Interviewer: The site on YtxJ, a bacillithiol system redox-active protein from Bacillales, mixes charged, polar and hydrophobic side chains across helices and loops. A binder has to cover that surface while compensating the polar groups for the water they lose. Ours is an 81-residue minibinder.

The target sequence is: MAELKQITSEAEWEALLQGSKEKPAFLFKHSTTCPVSANAYKEYQEFATDLDKYYLIVSESRPVSNQVAEDLGIKHESPQIFLLNDGKAAWNTSHWNITEKNMKEALEENIK

The starting binder is: SRREMLIAKAQQMVLEMADHIKFLINASEELERVKKRLKRGEDIEENEKKKKELIRQMILVTINFFKLYRAYLRVLKMVNQ

Here is the predicted structure of the unmutated complex.
């Protein structure tokens, strides 16, 4: 699957988090009006992986974004990316640290 | 209602502005750490690149913050019509 998958509801978030117990996945929090988020989003789009890549748009899905922070116990940032595994965040980073290199390293260090 | 929708829009804009401020605070703190590493002569080429990139991003976010703030003020005026 080459395309990113958008989530827009809490039900979709719950399904994504539960599905991470079977197969890890990425989730990106995107702020479409912020140039830093646009750059990080481009890095995310271009990052090649066999894992599913999800995103949400913070301004359009604020309740979902809030639920993500609550369920994972990780403070909201934007842009922000998570590697979800086994129903929790195995890794996360934000802002200038969202790079192809760091996403690759996250997979190597957290997923076997 | 239109007024309720405008208020909700203004509230979303405040949260976006807060995200910009949080970025700028975090970037400023990282810039200070990078400056300390450069003073110690640590990984000079890499830290000079990081310094330049941080400054570039802080400038972009600052410009976008003020665009957002101006748009926010316009929405507030519409609420009061």
């Amino acid at each position: 699957m080459a395309e990113l998958k958008q989530i827009t509801s809490e039900a979709e978030w719950e399904a994504l988090l539960q599905g991470s117990k079977e197969k890890p996945a990425f989730l990106f929090k995107h702020s479409t009006t912020c140039p830093v988020s646009a750059n990080a989003y481009k890095e995310y789009q271009e990052f090649a992986t066999d894992l599913d890549k999800y995103y949400l748009i913070v301004s359009e899905s604020r309740p979902v974004s809030n639920q993500v922070a609550e369920d994972l116990g990780i403070k909201h940032e934007s842009p922000q990316i998570f590697l979800l595994n086994d129903g929790k965040a195995a890794w996360n980073t934000s802002h200038w640290n969202i790079t192809e290199k760091n996403m690759k390293e996250a997979l190597e260090e957290n997923i076997k | 209602s239109r007024r309720e929708m405008l208020i909700a829009k203004a509230q979303q804009m405040v949260l976006e502005m807060a995200d910009h401020i949080k970025f700028l605070i975090n970037a400023s703190e990282e810039l200070e750490r990078v400056k300390k590493r450069l003073k110690r002569g640590e990984d000079i080429e890499e830290n000079e690149k990081k310094k330049k990139e941080l400054i570039r991003q802080m400038i972009l976010v600052t410009i976008n913050f003020f665009k957002l703030y101006r748009a926010y003020l316009r929405v507030l005026k519409m609420v009061n019509q």

Designer: All the structures and binding outcomes here are computed, with nothing measured in an assay. Each candidate makes a substitution in the baseline, meaning the best binder so far.

Interviewer: Is the binder with F23Y weaker or stronger?

Designer: Neither, by prediction. F23, on the binder's first helix, rests against the target's V36, H95 and W96, and tyrosine does the same. The shared aromatic ring seems to do the work, with no evident benefit from the hydroxyl. F23 stays.

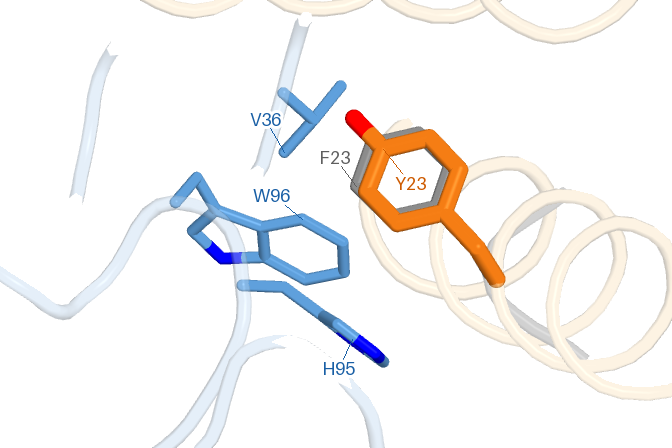
F23Y beside target V36, H95 and W96, with the old side chain gray, the new one orange and target residues blue. Each close-up shows one of several predicted models, with close polar atoms joined by dashes; the discussion ignores those that don't recur across predictions.

Interviewer: Where does Q12E stand relative to the baseline?

Designer: Far ahead in predicted binding. Q12, on the first helix, lies against the target's R62 and hydrogen bonds to it. Glutamate forms a salt bridge with that arginine and also contacts target S59. The two side chains are nearly the same size, so the negative charge is the likely source of the gain. E12 enters the baseline.

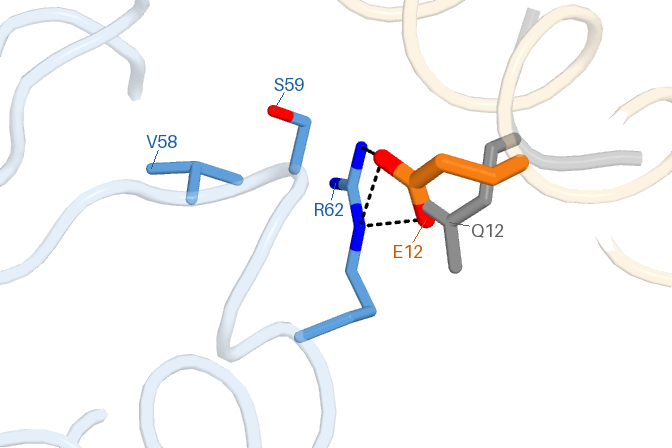
Q12E with target V58, S59 and R62.

Interviewer: Should K22N bind worse than this new baseline?

Designer: No, it is predicted to bind better. In the baseline, K22 on the first helix only grazes the target's H76, whereas asparagine hydrogen bonds to target E77. A short amide may fit this loop better than a long, flexible lysine, despite giving up a positive charge near an acid. N22 is carried forward.

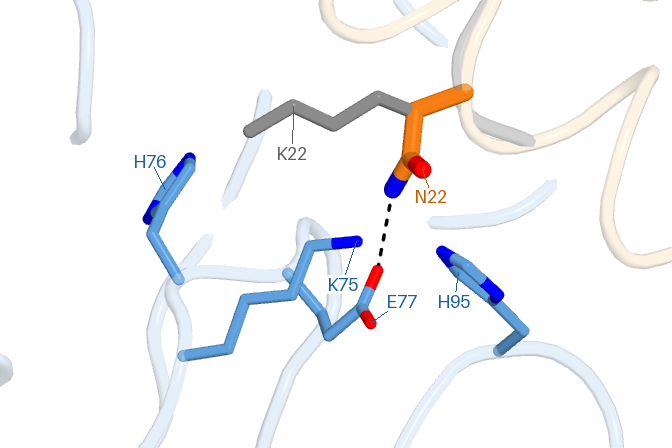
K22N with target K75, H76, E77 and H95.

Interviewer: Is E12L a gain, a loss or neutral?

Designer: A large predicted loss. The salt bridge to target R62 disappears, and leucine hardly reaches either that arginine or target S59. A hydrocarbon side chain has no way to replace the charge pairing, which probably explains the drop. E12 stays.

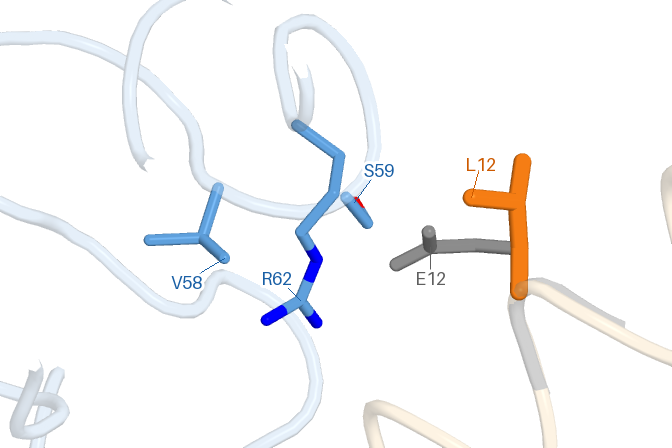
E12L with target V58, S59 and R62.

Interviewer: Is binding preserved, improved or reduced after E12Q?

Designer: Greatly reduced, in the prediction. Going back to glutamine leaves a hydrogen bond to target R62 in place of the salt bridge and the contact with target S59. Neutral hydrogen bonding appears to be a poor substitute for an acid here, so the baseline keeps glutamate.

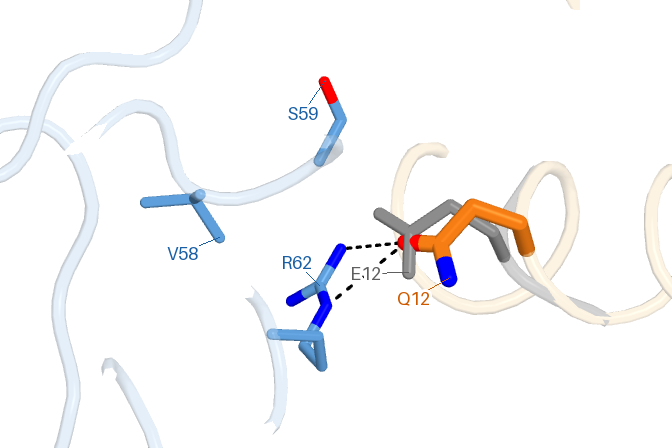
E12Q with target V58, S59 and R62.

Interviewer: Does E30W make the binder weaker or stronger?

Designer: Weaker, as modelled. E30, on the first helix, leans on the target's W96, and so does the new tryptophan. The contacts don't explain the decline, but they caution against assuming that an aromatic ring beside another must help. E30 remains.

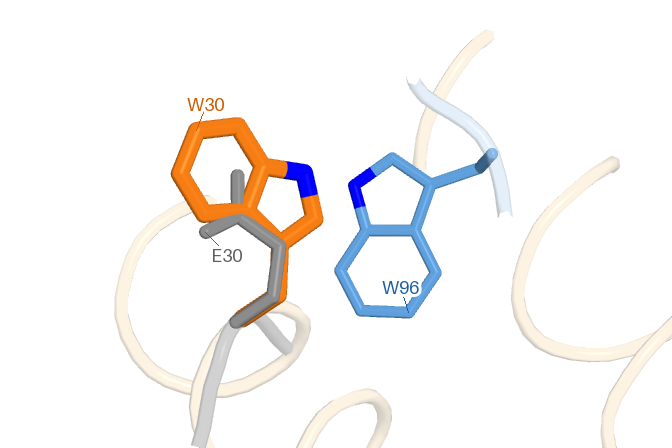
E30W with target W96.

Interviewer: How does R56K compare with the baseline?

Designer: Their predicted binding is about level. R56, on the binder's second helix, just brushes the target's N39, and lysine has no lasting contact with the target. The charge is conserved and there seems little interaction to lose. R56 is retained.

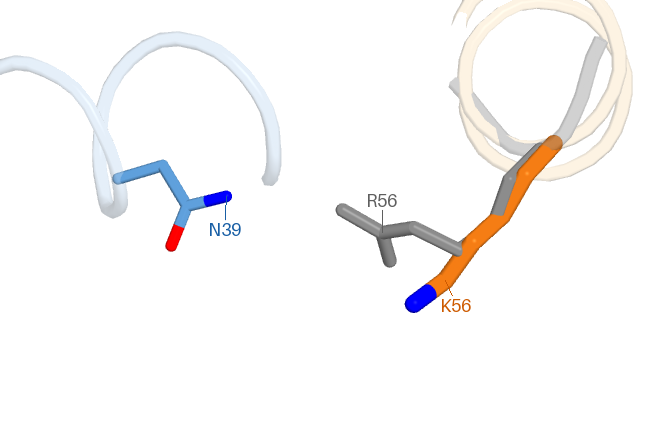
R56K with target N39.

Interviewer: Should we expect worse binding from H20M?

Designer: No, the prediction is about the same. H20, on the first helix, skims the target's T33 and C34. Methionine settles against T33, but binder N64 loses its hydrogen bond to that threonine's backbone. The changes may offset each other, and H20 stays.

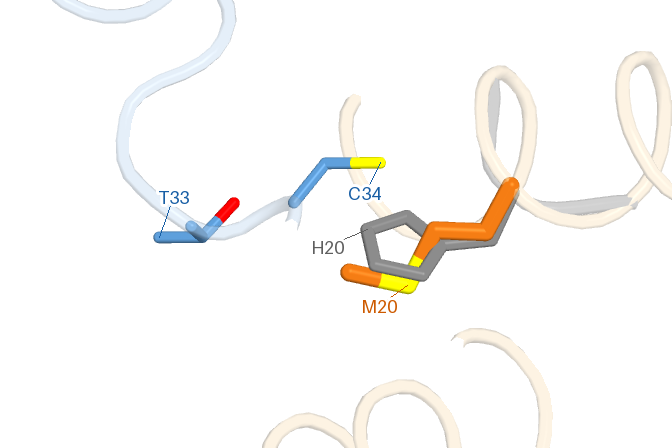
H20M with target T33 and C34.

Interviewer: Would you label E12H a gain, a loss or neutral?

Designer: A large computed loss. Histidine makes only glancing contact with target S59 and R62, and the salt bridge is gone. It is usually neutral, and positive when protonated, so like leucine and glutamine it lacks the negative charge this position appears to need. E12 is kept.

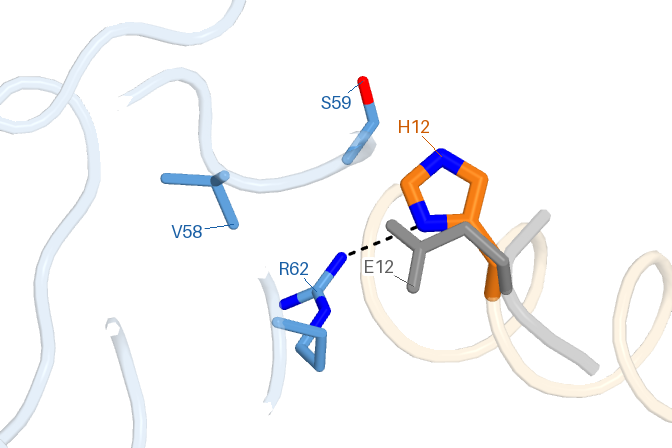
E12H with target V58, S59 and R62.

Interviewer: Does E53M preserve, improve or reduce binding?

Designer: It improves predicted binding. E53, on the second helix, has no consistent contact with the target, while methionine reaches the target's W96. Its flexible, nonpolar chain plausibly helps cover the indole ring, a job for which a water-loving carboxylate is less suited. M53 joins E12 and N22 in the baseline.

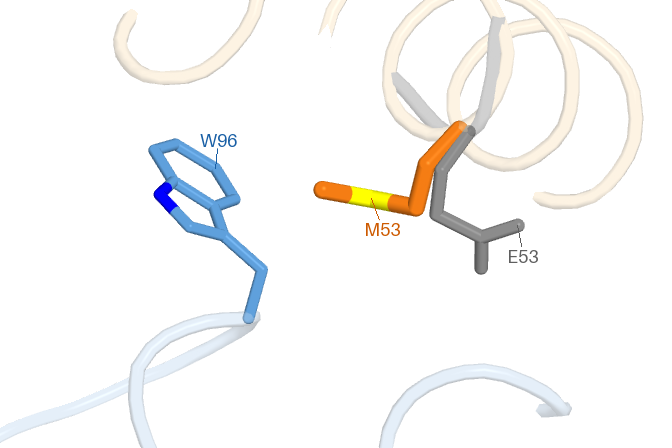
E53M with target W96.

Interviewer: Weaker or stronger with N64A?

Designer: Stronger, by prediction. N64, on the second helix, hydrogen bonds to the backbone of target T33 and sits against target P35. Alanine gives up that bond but keeps the proline contact. Meanwhile, binder E16 and H20 gain hydrogen bonds to T33, and H20 also presses against it. The smaller residue may let the first helix engage this loop more closely. A64 is carried forward.

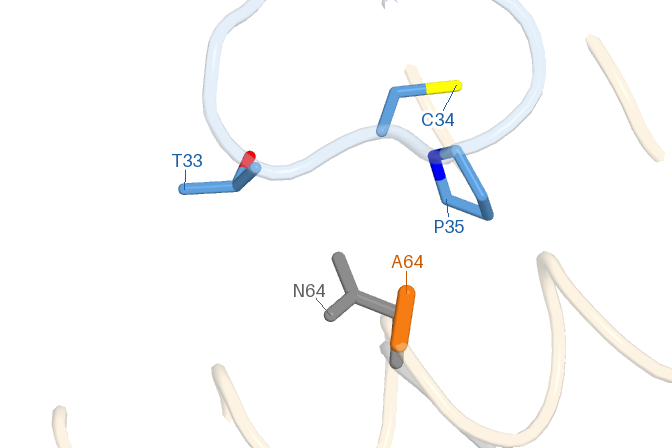
N64A with target T33, C34 and P35.

Interviewer: Where does N26D stand against that baseline?

Designer: Level with it, as modelled. N26, on the first helix, contacts the target's H95. Aspartate keeps that contact and adds a hydrogen bond, but brings negative charge near target E77. Binder N22 loses its bond to E77, and binder D19 and A64 lose their packing against target S78 and P35, respectively. The costs may cancel the benefit, and N26 remains.

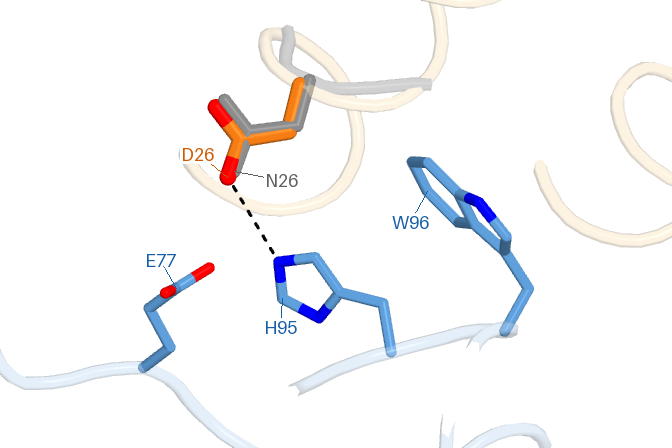
N26D with target E77, H95 and W96.

Interviewer: Is the D19T candidate expected to bind worse?

Designer: Yes, it is predicted to be worse. D19, on the first helix, makes a salt bridge with target R62, hydrogen bonds to target H76 and fits against target S78. Threonine merely grazes the target's S31 and S78, and binder E16 shifts its hydrogen bond from target T33 to S59. Losing the carboxylate's interactions is the likely cause. D19 stays.

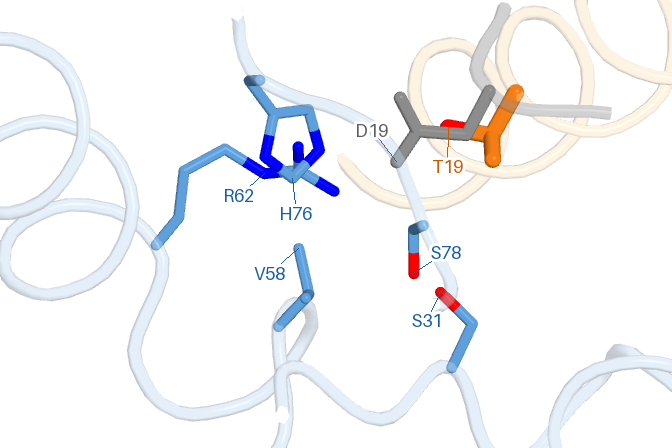
D19T with target S31, V58, R62, H76 and S78.

Interviewer: Gain, loss or neutral for L60M?

Designer: Neutral in the prediction. L60, on the second helix, lies against the target's P35, as does methionine. Either nonpolar chain seems adequate beside the proline ring, so the baseline keeps leucine.

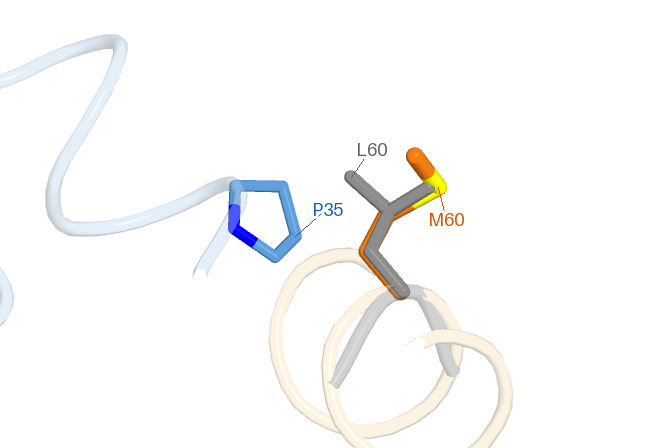
L60M with target P35.

Interviewer: After L15Q, is binding preserved, improved or reduced?

Designer: Predicted binding is preserved. L15, on the first helix, rests on the target's R62, and glutamine does too. Binder E12 gains packing against that arginine, while binder A64 loses its contact with target P35. Position 15 apparently need not be hydrophobic, but without an advantage for glutamine, L15 stays.

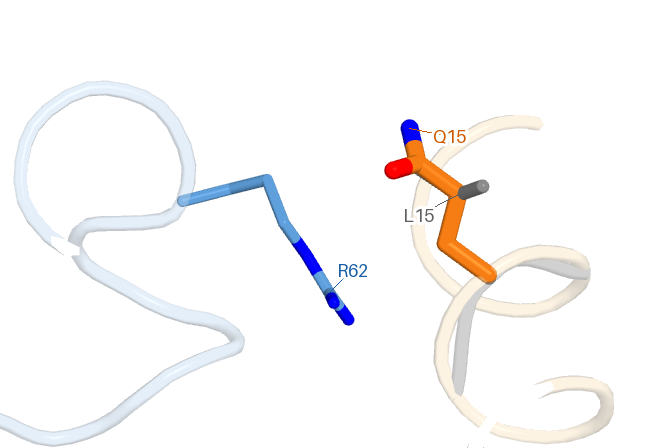
L15Q with target R62.

Interviewer: Is the L15W candidate weaker or stronger?

Designer: Neither, as computed. Tryptophan takes over leucine's contact with target R62. An aromatic ring can interact favorably with arginine, yet no net benefit shows here, which suggests a position tolerant of both size and polarity. The baseline is unchanged.

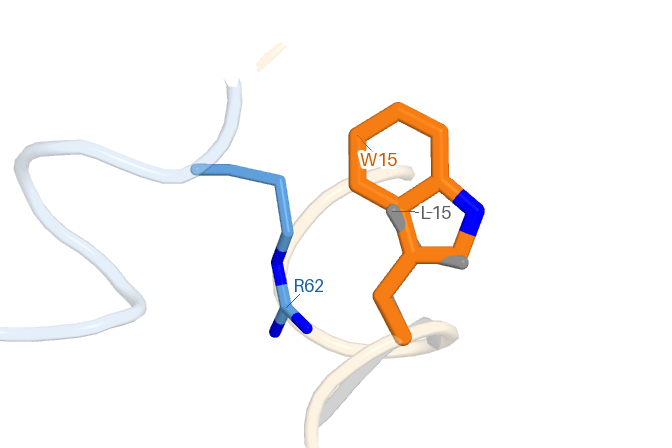
L15W with target R62.

Interviewer: Where does D19Y fall relative to the baseline?

Designer: Far behind in predicted binding. Aspartate engages the target's R62, H76 and S78, but with tyrosine the binder cannot be placed reliably, so its contacts are uncertain. Like threonine, tyrosine removes the charge, and its bulk may also crowd the site. D19 is retained.

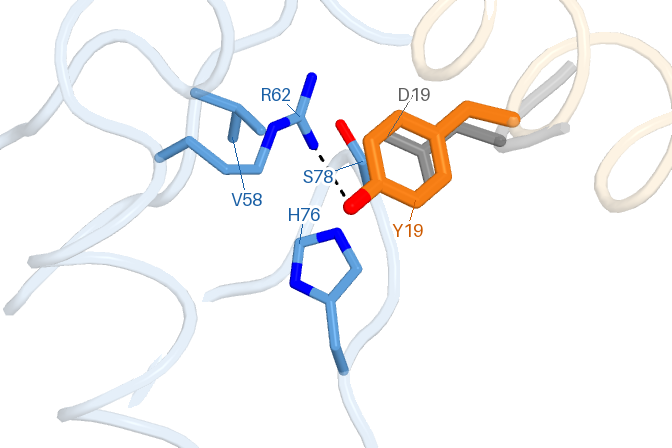
D19Y with target V58, R62, H76 and S78.

Interviewer: Should L60I bind worse than the baseline?

Designer: No, it is expected to bind about as well. Isoleucine keeps leucine's contact with target P35 and also reaches target V36, while binder H20 loses its hydrogen bond to target T33. That may be an even trade, and L60 stays.

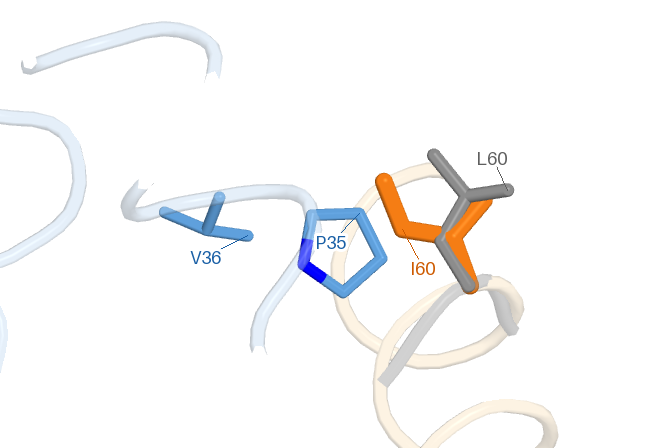
L60I with target P35 and V36.

Interviewer: Which design comes out best overall?

Designer: The one with Q12E+K22N+E53M+N64A. It is predicted to bind far better than the start, and its interface is modelled with confidence.

Its sequence is: SRREMLIAKAQEMVLEMADHINFLINASEELERVKKRLKRGEDIEENEKKKKMLIRQMILVTIAFFKLYRAYLRVLKMVNQ

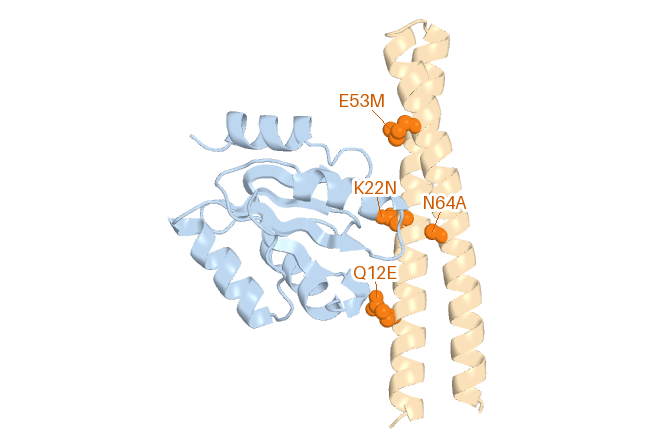
The whole final complex, with the target pale blue, the binder pale orange and the side chains that differ from the start as orange spheres.

Interviewer: What does this target want from a binder?

Designer: Above all, the predictions favor acids facing the target's R62: glutamate at binder position 12 and aspartate at 19, which also bonds to target H76. Along the loops, they prefer asparagine to lysine at binder position 22, where it bonds to target E77. They also prefer a small alanine at 64, which goes with binder E16 and H20 bonding to target T33.

The rest is largely packing. The binder's aromatic F23 meets target V36, H95 and W96, and binder A27, E30, M53 and L54 gather around that tryptophan, with methionine favored over glutamate at 53. There is some freedom in the binder: position 23 accepts tyrosine, 60 accepts methionine or isoleucine, and 15 accepts glutamine or tryptophan.

The predictions argue against removing either acid at 12 or 19, and against tryptophan at 30. They also favor judging a substitution across the whole interface, because a new contact can come at the expense of others, and giving up a hydrogen bond can leave neighboring residues better placed.